Designing a minibinder against a CBS-domain protein

The binder covers a surface of short strands, loops and the edge of a helix, where hydrophobic side chains lie among charged ones. This surface belongs to a CBS-domain-containing membrane protein from Dethiosulfovibrionaceae, and the sequence used may be just one domain of it.

Target sequence: MTIIMTAGDLMKRDLSAVLETDTVADALRVLHSHRLSGVPVVDAYWRLVGFFSEADALELALPTTAQILQQESFLFDEEKLLSAQFARIYSQPVSKYMQRPPLSVHPSAHILSVAQLMLDKKLYRIAVTDRDVLVGVLDQSDFCEYLLAQVGPS

Starting binder, 70 residues: GAEEAERLIRRIFDLDEEELRRARRAIREVAEEDPGASEAEIVRRAALRMHRVRLKSDEAFRLFRELAQQ

Co-folded model of the target and the binder:
């Protein structure tokens, strides 16, 4: 029987990350290829410097309310406006658009404290860092798996 | 060198056959771009090129942390 008390006990050893100088396109490919809602952004020494999510990408690609209101025939021009937005950001470094500072927890953090933090900050995925180095990730689903294990086999 | 970097990356990460081929390719690319790179530098950069890696064990986690700080 495995006792799970800390983030380090629960976290996935599956590290998905992009370098801060990778493009927004690179980050989107990683999110898509690995079916992730968000990806840690790291420096050359694997130190966590940011976080980039599908929500971040969508916000950058979509026209603002002001842009939409300026377009009387928005439906006819939507494809061009969306393409222009992607062209402006797609090749830019992800560090320009990532969330900063990234929220992370230490591997020794108690799992209940981490869960409460994720709920309070509305985070579906959180990085685990030790001395700033990315060493793991936790998803809300990891906590659901833990909770299910507490009730035992039926 | 490249041989030492491969041994280190295999010690740290759990790699299937396809992932190992990608790791070897990434190691070669890093070594060619920076012939003076240490094996730690090669492993760090190769793992970043893969964008997704899996730590083998808790021991590998400690080794990876130390490698990242070099």
């Amino acid at each position: 029987m495995t006792i799970i008390m800390t983030a380090g006990d629960l976290m996935k050893r599956d590290l998905s990350a992009v370098l801060e100088t990778d493009t927004v396109a690179d980050a989107l490919r990683v999110l898509h290829s690995h079916r992730l809602s968000g990806v840690p952004v790291v420096d050359a020494y694997w130190r966590l410097v940011g976080f980039f999510s599908e929500a971040d990408a969508l916000e950058l690609a979509l026209p603002t309310t002001a842009q939409i209101l300026q377009q009387e025939s928005f439906l006819f021009d939507e494809e061009k406006l969306l393409s222009a937005q992607f062209a402006r950001i797609y090749s830019q470094p992800v560090s320009k658009y990532m969330q900063r500072p990234p929220l992370s927890v230490h591997p020794s953090a108690h799992i209940l404290s981490v869960a409460q933090l994720m709920l309070d900050k509305k985070l579906y995925r959180i990085a685990v860092t030790d001395r700033d180095v990315l060493v793991g990730v936790l998803d809300q689903s990891d906590f659901c798996e833990y909770l299910l294990a507490q009730v035992g086999p039926s | 060198g490249a041989e030492e970097a491969e041994r280190l990356i295999r010690r740290i990460f759990d790699l299937d056959e396809e992932e190992l081929r990608r790791a070897r390719r990434a190691i070669r690319e890093v070594a060619e771009e920076d012939p003076g790179a240490s094996e730690a530098e090669i492993v760090r950069r190769a793992a970043l090129r893969m964008h997704r890696v899996r730590l083998k064990s808790d021991e590998a986690f400690r080794l990876f942390r130390e490698l990242a700080q070099q």

Nothing here is measured in an experiment: all structures and binding effects are computational predictions. Each variant carries mutations in the binder and is compared with the parent, the best design up to that point.

What does H51F/V53L do? The binder's His51 touches target Val18 and Val30 and hydrogen-bonds to Asp22, and the backbones of His51 and Val53 pair with target Ala17 and Leu15. The variant is predicted to bind much worse, and the model cannot place it reliably. Losing the histidine's polar bond or crowding the paired backbones could be responsible.

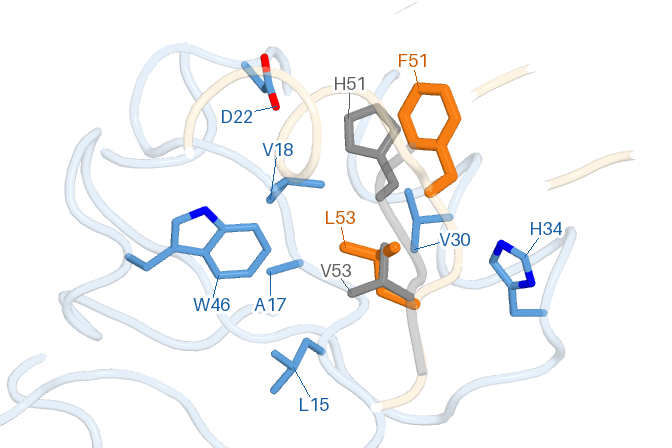
H51F/V53L near target Leu15, Ala17, Asp22 and Val30, with old side chains gray, new ones orange and target residues blue. Each close-up shows one of several predicted models, with close polar atoms joined by dashes; the description keeps to bonds found in a majority of the models.

How does L55R fare? Leu55, in a binder loop, rests against target Arg13 and Leu15 and makes a backbone hydrogen bond to Arg13. Predicted binding falls sharply, with no dependable pose. The likely trouble is that a positive charge replaces a hydrophobic contact right beside the target's own arginine.

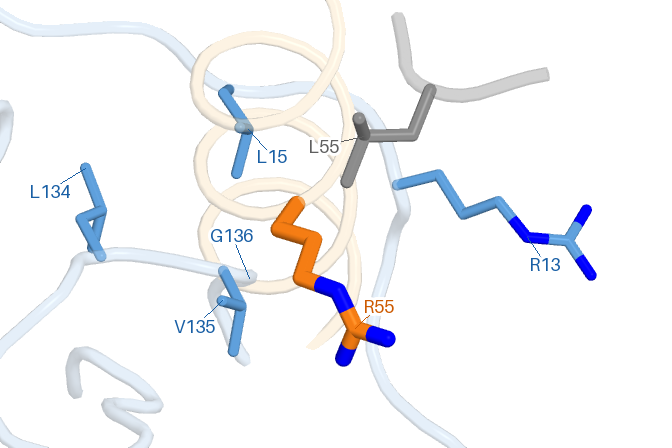
L55R overlaid on the parent's pose, near target Arg13, Leu15 and Val135.

What about A68R, where a small alanine in the binder's fourth helix meets target Val133? By the model, this variant is far less likely to bind. Its position on the target is uncertain, which suggests that a long, charged side chain fits poorly in this close hydrophobic contact.

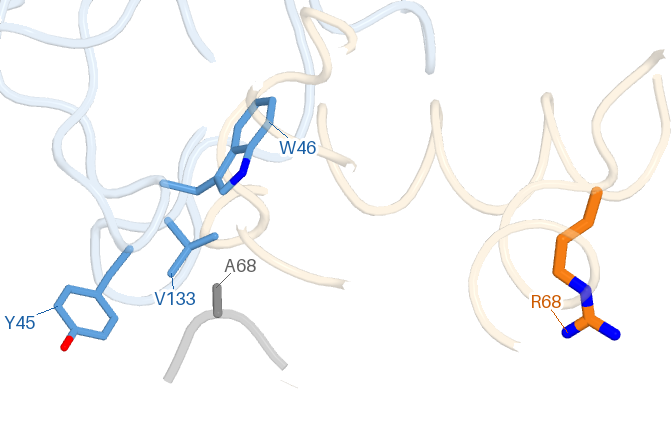
A68R overlaid on the parent's pose, near target Tyr45, Trp46 and Val133.

What comes of H51F/K56D? It replaces the histidine beside target Val18, Asp22 and Val30, and reverses the charge of Lys56, which only grazes target Arg13. The variant is predicted to bind worse and has no reliable pose. An aspartate might be expected to suit Arg13, but any such benefit fails to show alongside Phe51.

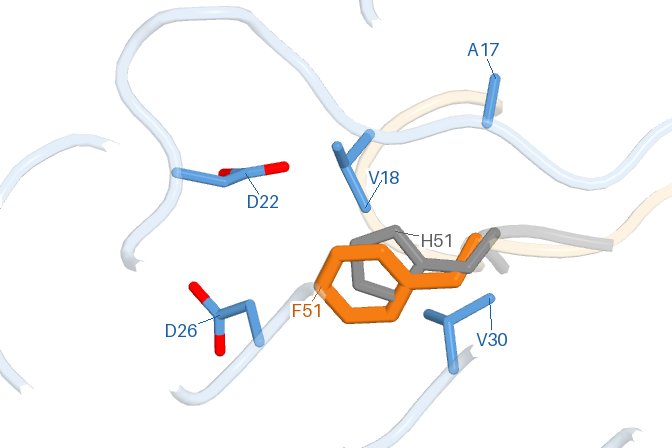
H51F near target Ala17, Val18, Asp22 and Val30.

How does L48M/H51F compare? Leu48, in the binder's third helix, lies against target Ala44 and Trp46, and His51 again gives up its place by Asp22. Binding is predicted to be worse, and the model settles on no clear arrangement. Phe51 is the common suspect so far, though the more flexible methionine may contribute.

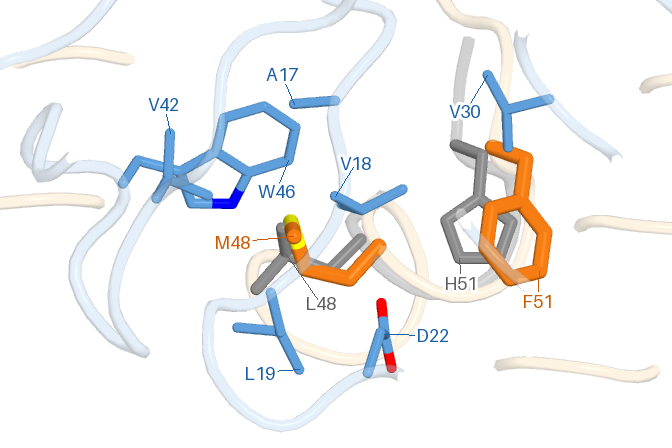
L48M/H51F near target Val18, Asp22, Val42 and Trp46.

What happens with F61R? Phe61, in the binder's fourth helix, sits against target Met11 and Val135. The variant is predicted to bind much better and becomes the parent. Arg61 touches the same residues, presumably with the hydrocarbon part of its side chain, while binder Arg52 loses its hydrogen bond to target His34 and some packing against Asp14. These contacts do not explain so large a gain.

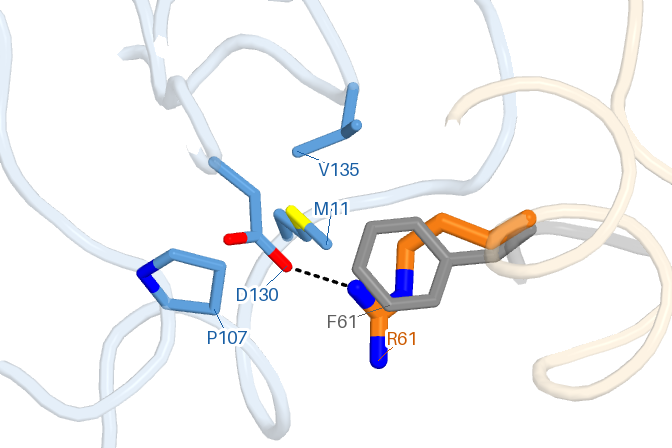
F61R near target Met11, Asp130 and Val135.

What is the effect of R44F/R61K? The binder's Arg44 lies against target Tyr45 and Trp46 and hydrogen-bonds to the backbone of Ala44, while Arg61 touches Met11 and Val135. The model rates the variant far less likely to bind and cannot dock it with confidence. Phenylalanine might seem to suit aromatic neighbors, but its side chain cannot donate hydrogen bonds as arginine's does.

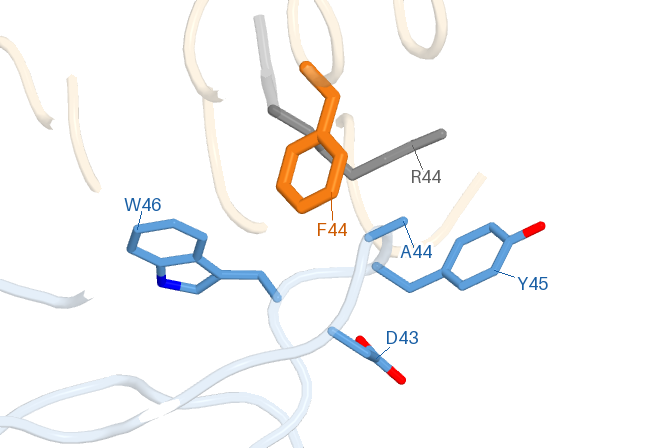
R44F near target Ala44, Tyr45 and Trp46.

And R61K alone, which keeps the positive charge beside target Met11 and Val135? It is predicted to bind worse. Lys61 still touches Met11 and bonds to the backbone of target Gly8, but it leaves Val135, so charge alone is apparently not enough. The drop is smaller than with R44F/R61K, which implies that R44F does harm of its own.

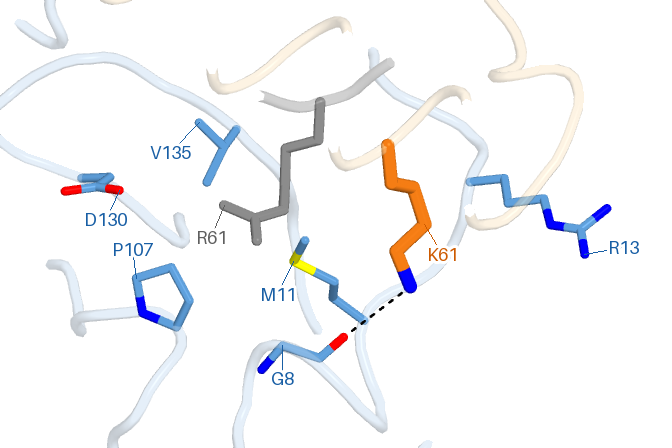
R61K near target Gly8, Met11 and Val135.

What does L48F/F64Y bring? Leu48 now touches target Val42, Ala44 and Trp46, and the binder's Phe64 lies against Leu15 and Trp46. The prediction is for much worse binding, with no trustworthy pose. Both mutations add bulk around Trp46, and tyrosine also brings a hydroxyl into a hydrophobic patch, so either could be at fault.

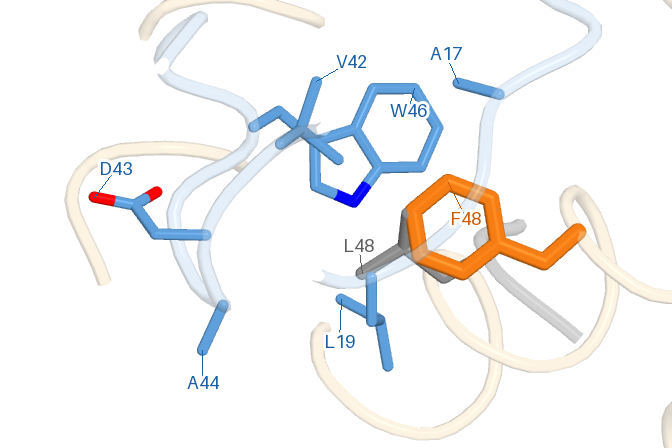
L48F near target Val42, Ala44 and Trp46.

How does F64M fare, with a flexible chain replacing the ring that touches target Leu15 and Trp46? This variant is less likely to bind, by the model. Met64 keeps the contact with Trp46 but loses Leu15. The broad phenyl ring probably spans the two better.

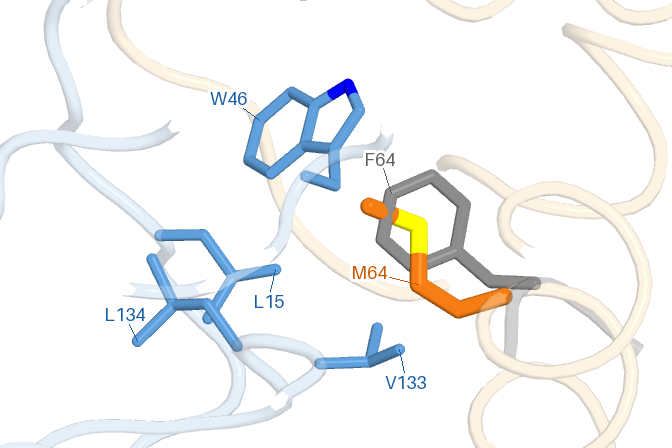
F64M near target Leu15, Trp46 and Val133.

What about H51F/S57E? In this parent, His51 touches target Val18 and Val30 and pairs its backbone with Ala17, while binder Ser57 just brushes Arg13. The variant is predicted to bind far worse, and its pose is uncertain. Phe51 has now accompanied several different mutations with a loss each time, which points to it as a poor fit, although it is never tested alone.

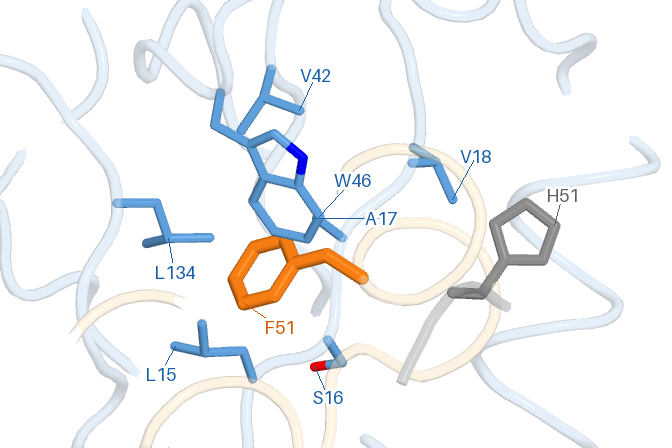
H51F overlaid on the parent's pose, near target Leu15, Ala17 and Val18.

What follows from R61N/E66S? Arg61 touches target Met11 and Val135, whereas the binder's Glu66 has no consistent contact with the target. Predicted binding is worse. Asn61 touches Val135 and hydrogen-bonds to its backbone but no longer reaches Met11, and Ser66 stays clear of the target. The shorter side chain at 61 is a plausible cause, though an effect of Ser66 on the helix cannot be excluded.

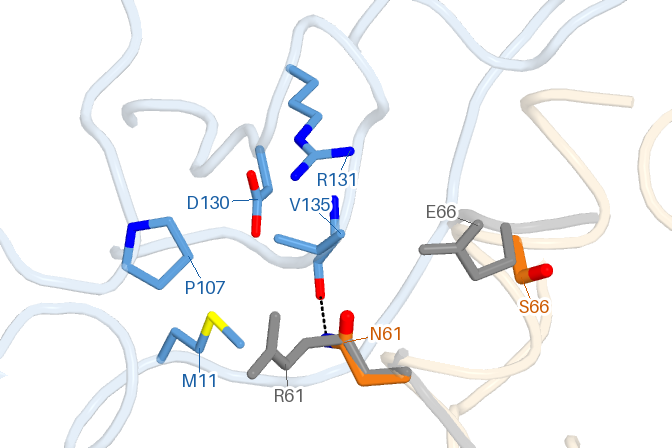
R61N/E66S near target Met11, Asp130 and Val135.

How does R44E/E66V compare? It reverses the charge of the arginine that meets target Ala44, Tyr45 and Trp46, and again changes Glu66, which lies outside the interface. By the model, binding becomes much less likely, with no settled pose. Glutamate cannot donate a hydrogen bond to a backbone carbonyl and would sit near target Asp43. Valine, a poor helix former, may add to the loss.

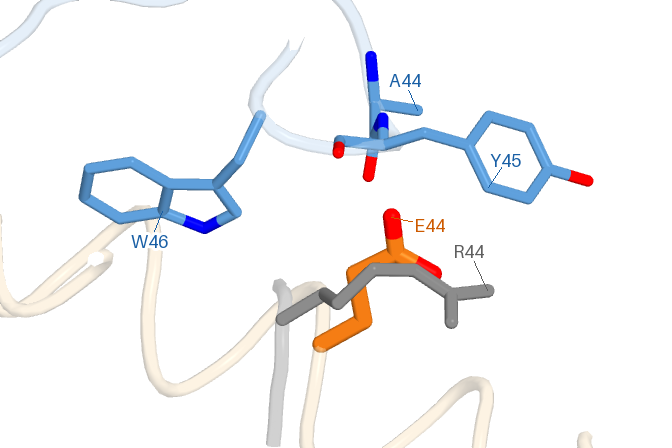
R44E overlaid on the parent's pose, near target Ala44, Tyr45 and Trp46.

What does R65Y/Q69R do? The binder's Arg65 forms a salt bridge with target Asp130 but also lies near the positive Arg131, and Gln69 makes only glancing contact with Arg131 and Val133. The variant is predicted to bind better and is the new parent. Tyr65 rests on Asp130 and Val133, and Arg69 lies against Arg131 despite their like charges. Broader packing may outweigh the lost salt bridge, but the two mutations cannot be credited separately.

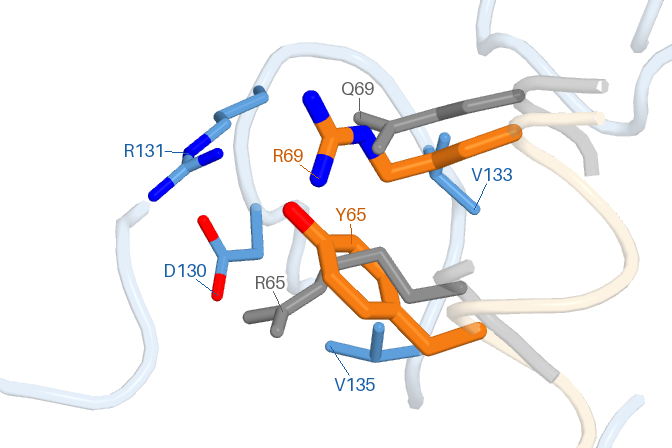
R65Y/Q69R near target Asp130, Arg131 and Val133.

What is the effect of R44F/A47K? The binder's Arg44 touches target Tyr45 and Trp46, and Ala47 also sits against Trp46. The variant is predicted to bind much worse and cannot be placed reliably. This agrees with the earlier loss involving Phe44, and lysine may also be too large for the space beside the tryptophan.

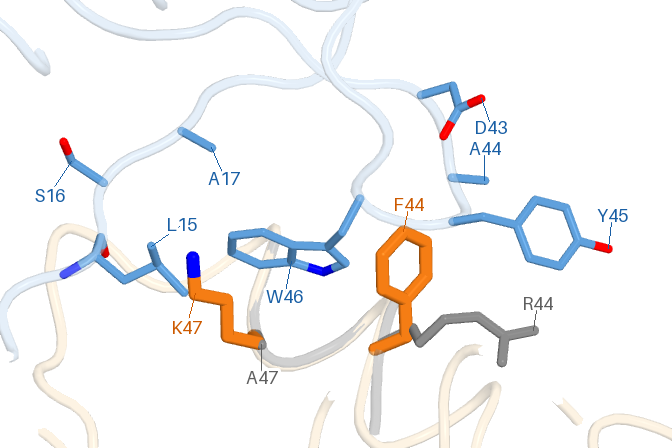
R44F/A47K overlaid on the parent's pose, near target Ala44, Tyr45 and Trp46.

What comes of R52L/V53Q, in the binder's short strand? Arg52 forms a salt bridge with target Asp14 and touches Ser16 and His34, while Val53 pairs its backbone with Leu15. The model finds binding far less likely. Gln53 keeps that pairing and gains a hydrogen bond to His34, but Leu52 only skims the target, and binder Ala47 loses contact with Trp46. The new bond probably cannot make up for the missing salt bridge and packing.

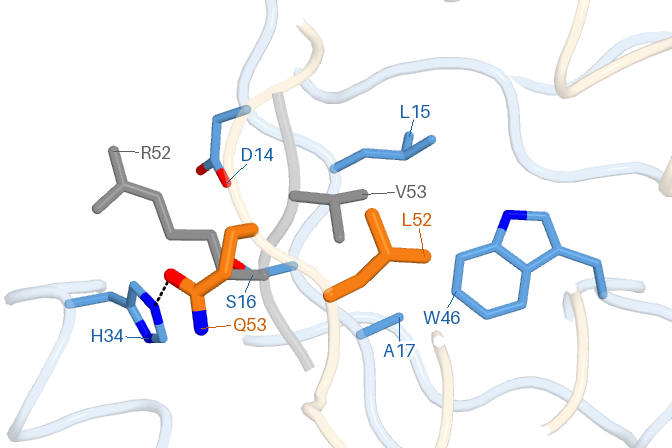
R52L/V53Q near target Asp14, Leu15, Ser16 and His34.

How does A47P/H51R fare? Ala47 touches target Trp46, and His51 contacts Ala17, Val18, Asp22 and Val30. Predicted binding is much worse. Pro47 still meets Trp46, and Arg51 keeps Val30 and makes a hydrogen bond involving backbone with Ser16, but the links to Ala17, Val18 and Asp22 go. So does binder Arg52's salt bridge to Asp14. Proline may distort the helix, or arginine may unsettle the strand pairing.

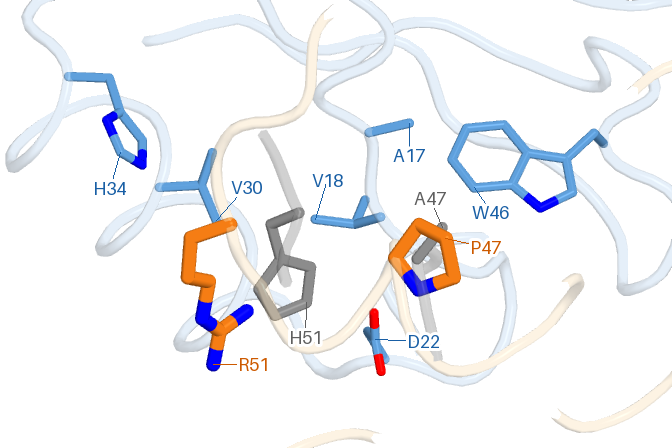
A47P/H51R near target Ala17, Asp22, Val30 and Trp46.

What happens with R61M? In the current parent, Arg61 touches target Met11 and hydrogen-bonds to the backbone of Val135. The variant is predicted to bind far worse. Met61 lies against both residues but cannot make that bond, and binder Leu48 loses contact with target Val42. The missing bond may matter here, though the contacts account only partly for a drop this large.

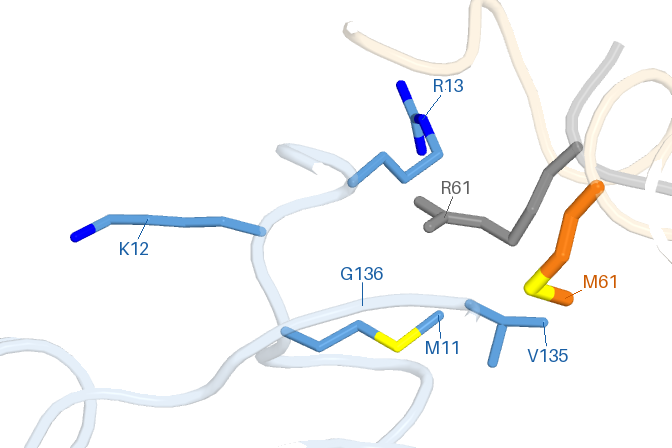
R61M near target Met11, Arg13 and Val135.

What about R61M/Y65I? It replaces the same arginine beside target Met11 and Val135, along with the tyrosine resting on Asp130 and Val133. The variant is predicted to bind better and becomes the parent. Met61 touches Val135, and Ile65 keeps the tyrosine's contacts while also reaching Val135, as binder Leu55 now does. Because R61M alone is strongly unfavorable in the model, Y65I is what turns the result around, perhaps by completing a hydrophobic cluster around Val135. Whether Ile65 would also help beside Arg61 is untested.

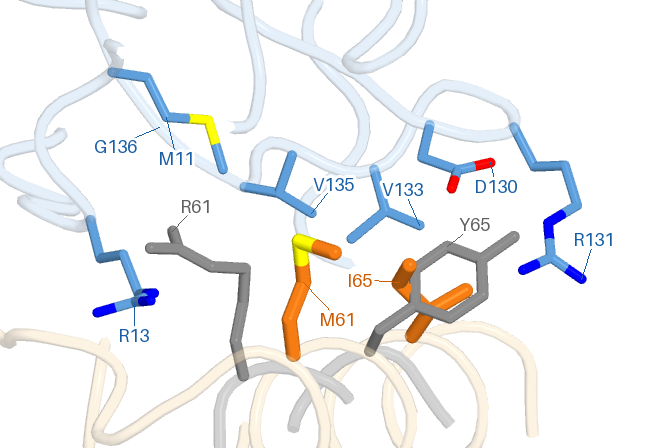
R61M/Y65I near target Asp130, Val133 and Val135.

This variant is the best design overall. It differs from the start by F61M/R65I/Q69R, has a confidently modelled interface, and is predicted to bind much better than the starting binder.

Final binder: GAEEAERLIRRIFDLDEEELRRARRAIREVAEEDPGASEAEIVRRAALRMHRVRLKSDEAMRLFIELARQ

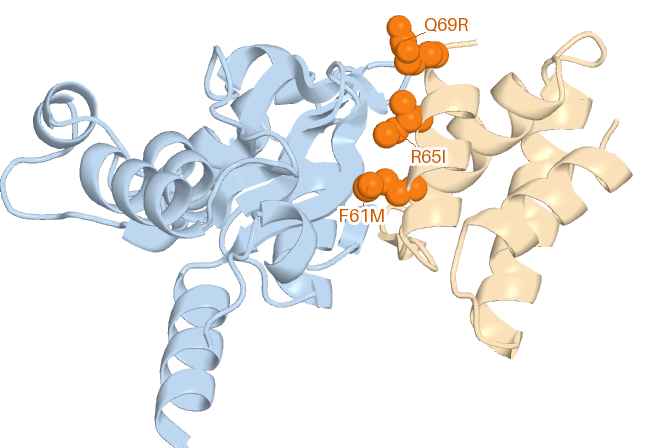
The whole final complex, with the target pale blue, the binder pale orange and side chains that differ from the start as orange spheres.

On this target, the predictions favor a binder whose backbone pairs with target Arg13, Leu15 and Ala17, here through binder positions 55, 53 and 51. Along that stretch they favor keeping His51 beside target Asp22 and Val30, Arg52 for the salt bridge to Asp14, and hydrophobic Val53 and Leu55 against Leu15. Around target Trp46, they favor the binder's hydrogen-bonding Arg44, small Ala47, aliphatic Leu48 and aromatic Phe64. Many of these positions are changed only in pairs, so their individual roles remain inferences.

The predicted gains all come from the binder's fourth helix, facing target Met11 and the stretch from Asp130 to Val135. Positions 61 and 65 are best chosen together: arginine at 61 is preferred to methionine beside Tyr65, yet Met61 with Ile65 does best. The salt bridge to Asp130 appears dispensable, and Arg69 is tolerated beside target Arg131. The predictions argue against arginine at the hydrophobic binder positions 55 and 68, phenylalanine at 44 or 51, added bulk around target Trp46, and giving up the charge that faces target Asp14.